The target is a Fido domain-containing protein from Lactobacillus.

Target sequence: MVNYLSEVDILTINARIIQREGEKHQVSHVRDAEALHFLIEQPKQISFGQELYPTFSSKAGILLIKLIKKHVFDDANKRTATIAFLLFLKRNSYHLKCSWKELADYTLSIAQVDDSELEYTDIYHWVSENIKK

Starting binder sequence: MEEDKVKEYLKKAGIDIEKLKKQFGSEEEFREMLKMMAKDGDLEELAEFLNEMEEIEDFLIEYLK

Computed backbone of the complex, before any changes:
């Protein structure tokens, strides 16, 4: 059974990151609360009686992609996505196999590629190669 | 969980409640979030996780800025 993240998890992570930065002007409003609701539900989606994201790596991958690309918050979306990804791993007894820098570099690469050019299955594969139970 | 306990765990996670309130458009929206956290959140586990993540958070603040 997969232990999914909630909106509470994401909101709390973002708030902590913003406040730890110490910047005076960093008030990170929830820009798109509806997008947050949908992205939390996305890894659970079923179509025609089958999960759209059947592997843990695809569930973690789609969560990472959507947190980076959907701009739910005014600020710290990449950092929020990275920490949320690590929480999702921990709740499901996975560990990161790569370095923090490698994960951060990969997160940045996803953010820099146009949505129309993202190779989602390559991202799921990367996740499967870089986590362990 | 009581709303006062929610605020306690948020403070334990290093979150300033007054700054958090400003992330919402109104006090009503903030109070609705607190109610959701009281009902649906596992804030104790989350606070512990975030405190363990302090080093990677510091790294990410510098690296992914």
């Amino acid at each position: 059974m997969v232990n999914y993240l909630s909106e509470v998890d994401i909101l709390t992570i973002n708030a902590r990151i913003i406040q730890r930065e110490g910047e005076k002007h960093q008030v990170s409003h929830v820009r798109d609360a509806e997008a947050l609701h949908f992205l939390i539900e996305q890894p659970k989606q079923i179509s025609f009686g089958q999960e759209l994201y059947p592997t843990f790596s695809s569930k973690a991958g789609i969560l990472l992609i959507k947190l980076i690309k959907k701009h739910v918050f005014d600020d710290a979306n990449k950092r929020t996505a990275t920490i949320a990804f690590l929480l999702f791993l921990k709740r499901n007894s996975y560990h990161l196999k790569c370095s923090w820098k490698e994960l951060a570099d990969y997160t940045l690469s996803i953010a820099q590629v146009d949505d129309s050019e993202l190779e989602y299955t390559d991202i799921y594969h990367w996740v499967s190669e870089n986590i362990k139970k | 969980m009581e709303e006062d306990k929610v605020k306690e765990y948020l403070k334990k996670a290093g979150i300033d409640i007054e700054k958090l309130k400003k992330q919402f458009g109104s006090e009503e929206e903030f109070r609705e979030m607190l109610k959701m956290m009281a009902k649906d959140g596992d804030l104790e586990e989350l606070a512990e996780f975030l405190n363990e993540m302090e080093e990677i958070e510091d790294f990410l603040i510098e690296y992914l800025k």

Nothing was measured: every structure and every effect on binding is a model's prediction.

The first candidate, D16S/E54G, was a better predicted binder than the starting design and became the best design so far. In a binder loop, Ser16 kept the backbone hydrogen bond to target Gln19. In helix 4, Gly54 traded a salt bridge with target Arg20 for a backbone hydrogen bond. Neither replacement could be credited separately.

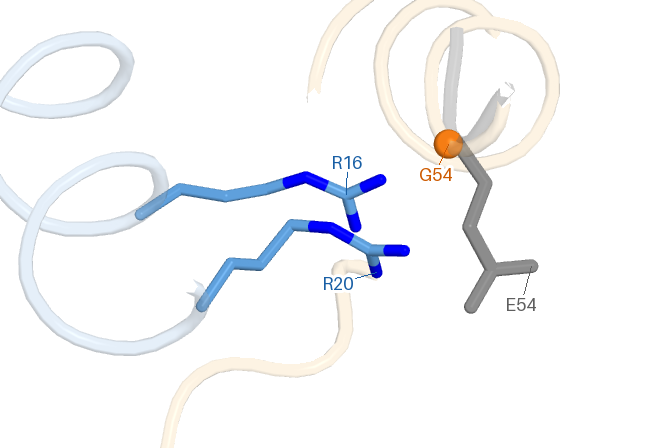
E54G beside target Arg16 and Arg20, with the old side chain gray, the new residue orange and the target blue. In every panel, a dashed line is a polar contact in that particular model; the description keeps to bonds found in a majority of the models.

M53K, in helix 4, was predicted to be very damaging. Binder Met53 had only grazed target Arg16 and Leu86, and lysine grazed Arg16 alone. These slight contacts explained little, although a positive charge near arginine may have been costly.

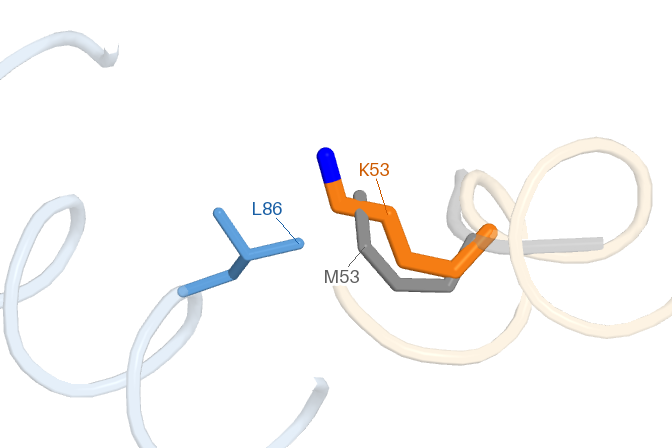
M53K near target Leu86.

Shortening a helix 4 side chain with E57D was computed to be strongly unfavorable. Aspartate kept the salt bridges to target Arg16 and Arg20 but lost glutamate's packing against Arg16 and Ile83. This suggested that reach mattered here, and that charge alone was insufficient.

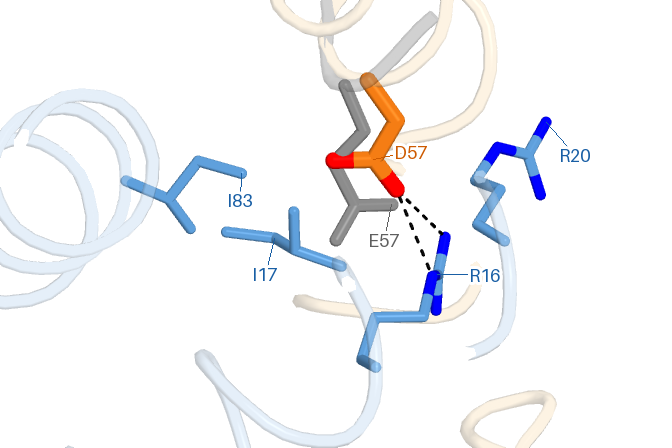
E57D among target Arg16, Ile17, Arg20 and Ile83.

D42G, also in helix 4, was expected to enhance affinity and was carried forward. Neither aspartate nor glycine made a lasting contact with the target, so the contacts did not account for the gain.

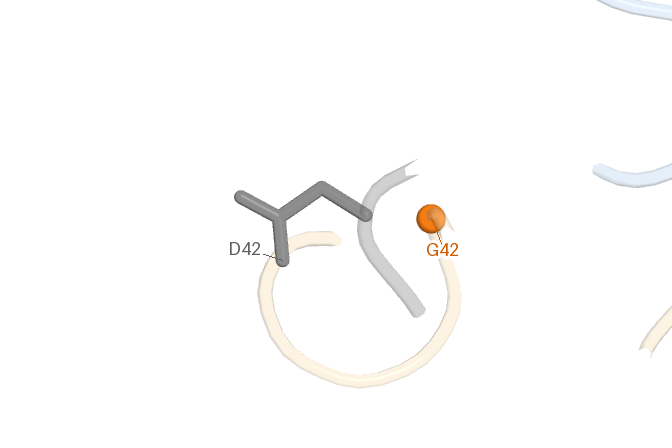
D42G, with no target residue close enough to draw.

A13I/L20F gave a poorer predicted binder. In helix 1, Ile13 preserved the backbone hydrogen bond to target Arg16, while Phe20 in helix 2 settled against target Ala15, which leucine had only brushed. Losses elsewhere, including binder Asp40's contacts with target Ser6 and Val8, may have outweighed the added packing.

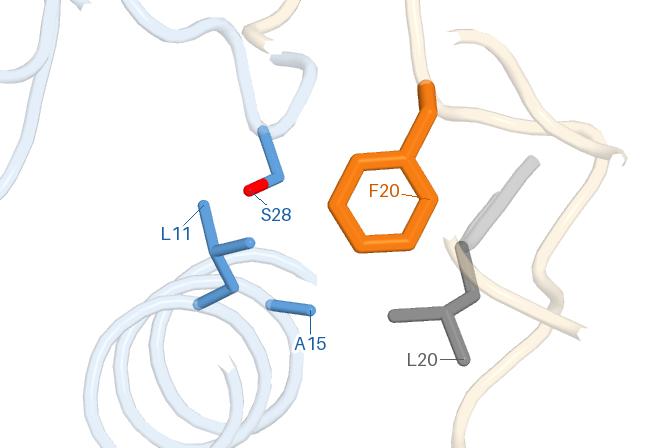
L20F near target Leu11, Ala15 and Ser28, with the old binder overlaid on the new pose.

The candidate L43F/I56L/I61N, all within helix 4, was predicted to be very harmful. Phe43 lost leucine's faint contacts with target Val8 and Thr12, while Leu56 packed much as isoleucine had. Asn61 exchanged packing against target Arg20 and Glu21 for a hydrogen bond to Arg79. The damage could not be assigned to one replacement.

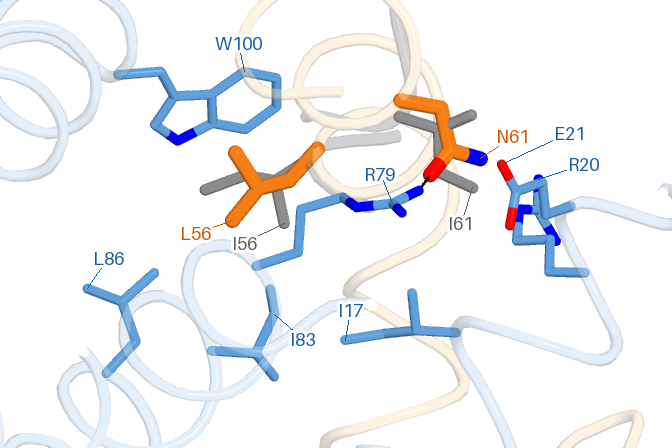
I61N and I56L with target Arg20, Glu21, Arg79, Ile83 and Trp100.

With L50V/E57H, affinity was expected to fall sharply. In helix 4, Val50 still touched target Arg16 but lost the backbone hydrogen bond to it. Binder His57 lay against target Ile17, Arg20 and Ile83 without either of glutamate's salt bridges. Both replacements thus loosened the hold on target Arg16, a plausible cause.

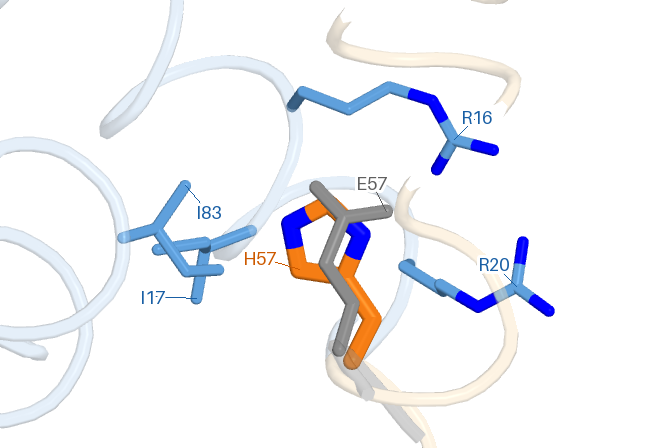
E57H among target Arg16, Ile17, Arg20 and Ile83.

M36K/I56L/E57I was computed to be unfavorable. In helix 3, Lys36 formed a salt bridge with target Glu7 in place of methionine's packing against Val8 and Leu11. Binder Leu56 kept its position's contacts, and Ile57 added packing against target Ile17 but could not pair with the arginines. The new contacts apparently failed to repay those lost.

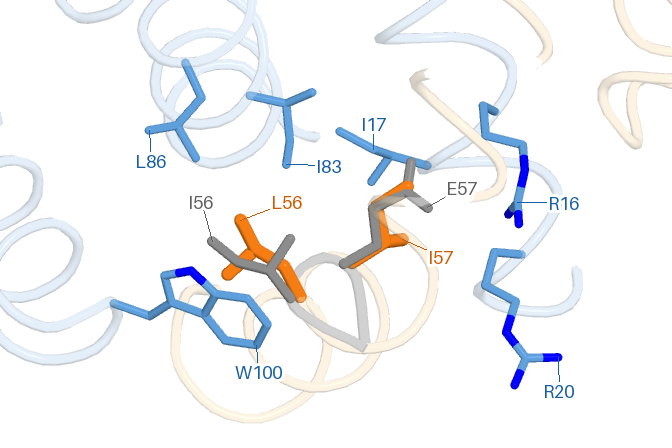
E57I and I56L with target Arg16, Ile17, Arg20, Ile83 and Trp100.

A13Q, in helix 1, made a much poorer predicted binder. The backbone hydrogen bond to target Arg16 disappeared, and binder Lys19 and Gln23 lost contacts with target Gln19. Isoleucine had preserved that backbone bond, so size alone seemed an unlikely explanation; glutamine may have shifted this part of the binder.

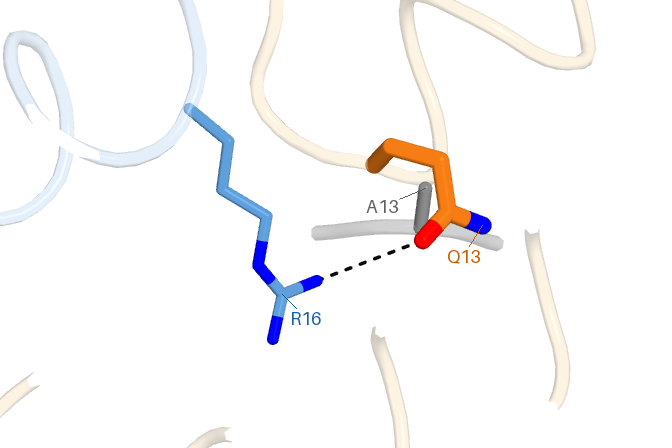
A13Q beside target Arg16.

On its own, L43F was predicted to be harmful. The light contacts with target Val8 and Thr12 again vanished, as did binder Asp40's contacts with target Ser6 and Val8. The rigid aromatic ring probably fitted this region less well than leucine.

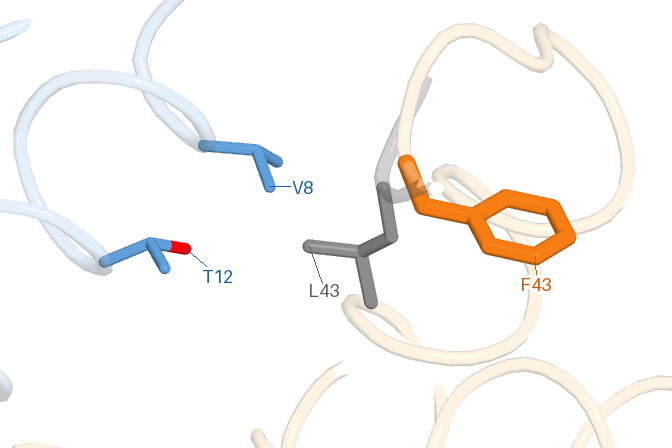
L43F near target Val8 and Thr12.

Q23S/I56L/E57A was expected to reduce affinity greatly. In helix 2, Ser23 hydrogen-bonded to the backbone of target Ser28, whereas glutamine had bonded to Ala15 and Gln19. Binder Leu56 retained target Trp100 but lost Ile83. Binder Ala57 scarcely reached the target and made no salt bridges, a likely cost given the result with aspartate.

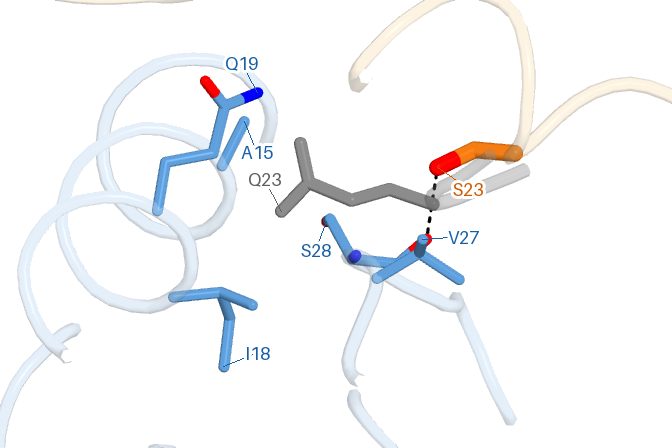
Q23S near target Ala15, Gln19 and Ser28.

The single replacement Q23I was computed to be highly unfavorable. Isoleucine rested against target Ala15, Ser28 and His29, but its side chain could form no hydrogen bonds, and binder Asp40 again lost its contacts. A branched, nonpolar group may have suited this largely polar patch poorly.

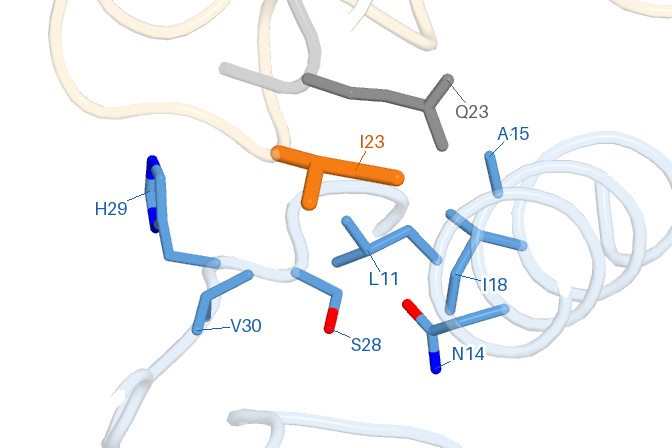
Q23I near target Ala15, Ser28 and His29.

L20F/G54E/I56L was predicted to be tolerated, with no clear gain, and the best design so far stayed unchanged. Binder Phe20 met target Ala15, the restored Glu54 regained its salt bridge with target Arg20, and Leu56 packed like isoleucine. Since binder Gln23 and Glu57 each lost a contact, gains and losses may have canceled.

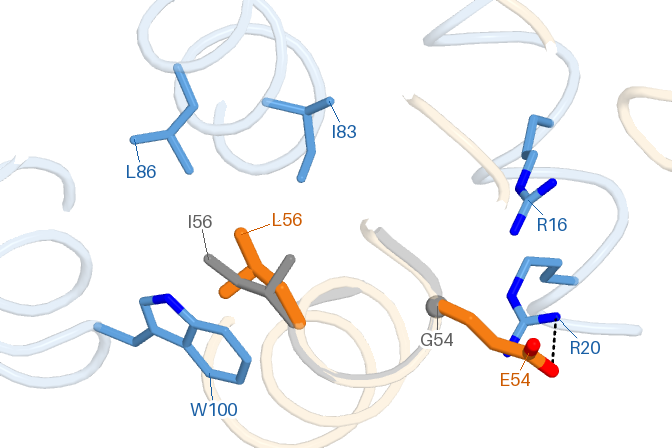
I56L and G54E with target Arg16, Arg20, Ile83 and Trp100.

For L10F/Q23E/D58L, the predicted effect was severely damaging. Phe10 in helix 1 merely brushed target Thr12, as leucine had. Binder Glu23 lost glutamine's hydrogen bonds and only skimmed the target loop from Val27 to His29. In helix 4, Leu58 touched target Arg20 without aspartate's salt bridge. Either polar loss could have contributed.

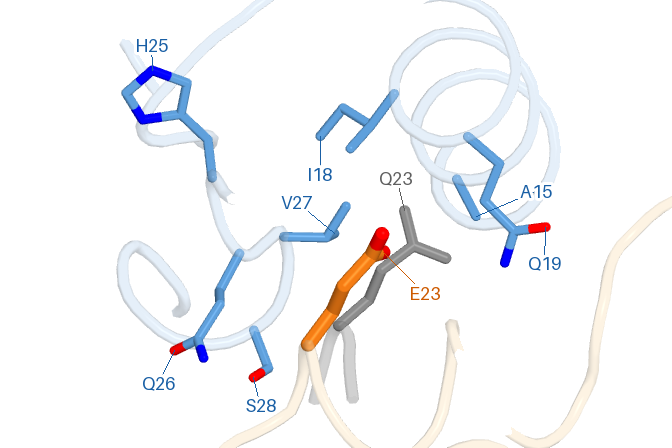
Q23E near target Ala15, Gln19, Val27 and Ser28.

F49Y/E57Y/L64K produced a far poorer predicted binder. In helix 4, Tyr49 gained hydrogen bonds to the target backbone but lost target Leu86, and Tyr57 offered packing without salt bridges. In the binder's terminal loop, Lys64 gave up leucine's packing against target Lys78, Arg79 and Ala104, perhaps repelled by the basic residues.

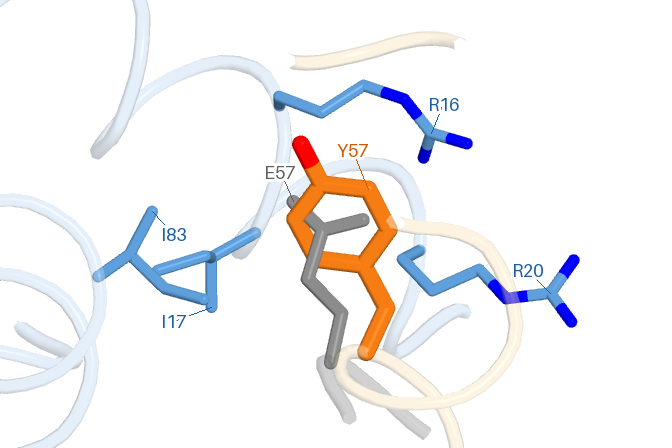
E57Y among target Arg16, Ile17, Arg20 and Ile83.

S16A/L20K/M33E was computed to be very unfavorable. Binder Ala16 lost the backbone hydrogen bond to target Gln19, and Lys20 lost leucine's light contacts. In helix 3, Glu33 touched target Val8 instead of Leu11. Placing charges at formerly hydrophobic positions may have disturbed how the binder's helices sat.

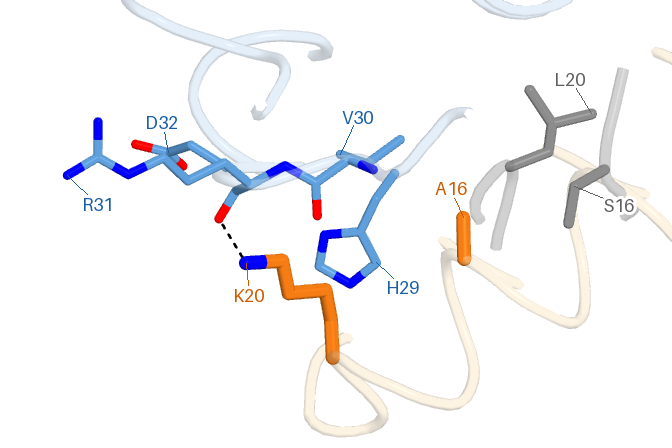
L20K and S16A with target His29, Val30, Arg31 and Asp32, the old binder overlaid on the new pose.

The pair Y9F/I61K was expected to reduce affinity. Phe9 in helix 1 gained packing against target Thr12, while binder Lys61 kept target Glu21 but lost Arg20. Repulsion between lysine and arginine may have contributed, as may the renewed loss of binder Asp40's contacts.

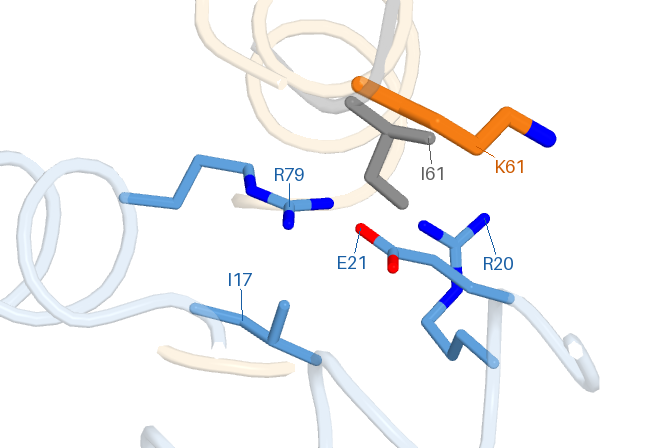
I61K among target Ile17, Arg20, Glu21 and Arg79.

Q23G/I56L/I61N was predicted to be advantageous and was kept. Binder Gly23 replaced glutamine's contacts with a backbone hydrogen bond to target His29, Leu56 retained target Trp100, and Asn61 hydrogen-bonded to target Arg79. Binder Ile15 and Leu43 gained packing, although Glu57 lost its salt bridge with target Arg20. Removing the side chain at position 23 may have allowed a closer fit. I56L/I61N had fared very poorly alongside L43F, so the accompanying replacement evidently mattered.

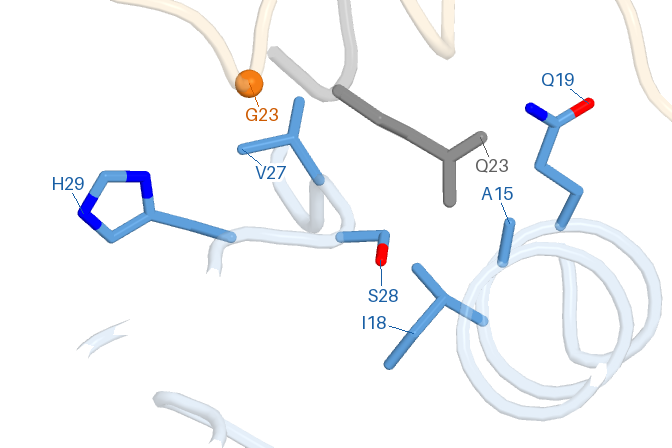
Q23G near target Ala15, Gln19, Ser28 and His29.

That candidate was the best overall. Carrying D16S/Q23G/D42G/E54G/I56L/I61N, it was a far better predicted binder than the starting design, with a confidently modelled interface.

Final binder sequence: MEEDKVKEYLKKAGISIEKLKKGFGSEEEFREMLKMMAKDGGLEELAEFLNEMGELEDFLNEYLK

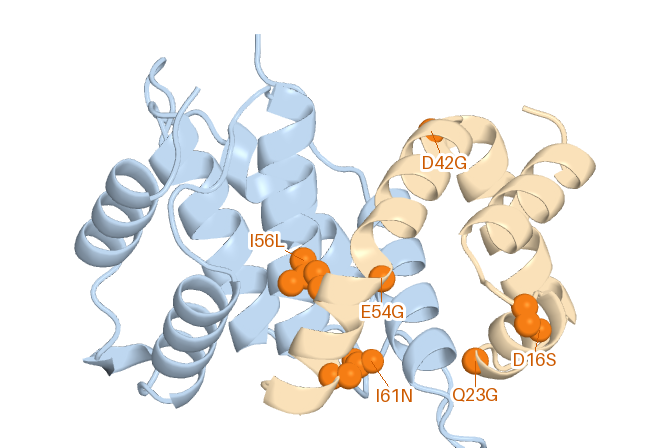
The final complex, with the target pale blue, the binder pale orange and side chains that differ from the start as orange spheres.

The predictions favored a binder whose helix 4 combined hydrophobic packing with acidic side chains. Binder Phe49 covered target Ile83, Leu86 and Leu87; Leu56 and Phe59 met target Trp100; and Leu60, Tyr63 and the adjoining Leu64 extended the packing toward target Arg79 and Ala104. Binder Glu45, Glu52, Glu57 and Asp58 paired with target Arg91, Lys90, Arg16 and Arg20, respectively. Several of these positions were never varied, but every candidate that replaced Glu57 fared worse, even with aspartate.

Elsewhere, the predictions favored small residues at binder positions 13, 16 and 23, whose backbones bonded to target Arg16, Gln19 and His29, along with glycine at 42 and leucine at 43. Binder Ser16, Gly23, Gly54, Leu56 and Asn61 were supported only in combination. The computed results argued against lysine at binder position 53, glutamine at 13, isoleucine at 23 and phenylalanine at 43, and against adding packing at the expense of binder Asp40's contacts or the hold on target Arg16.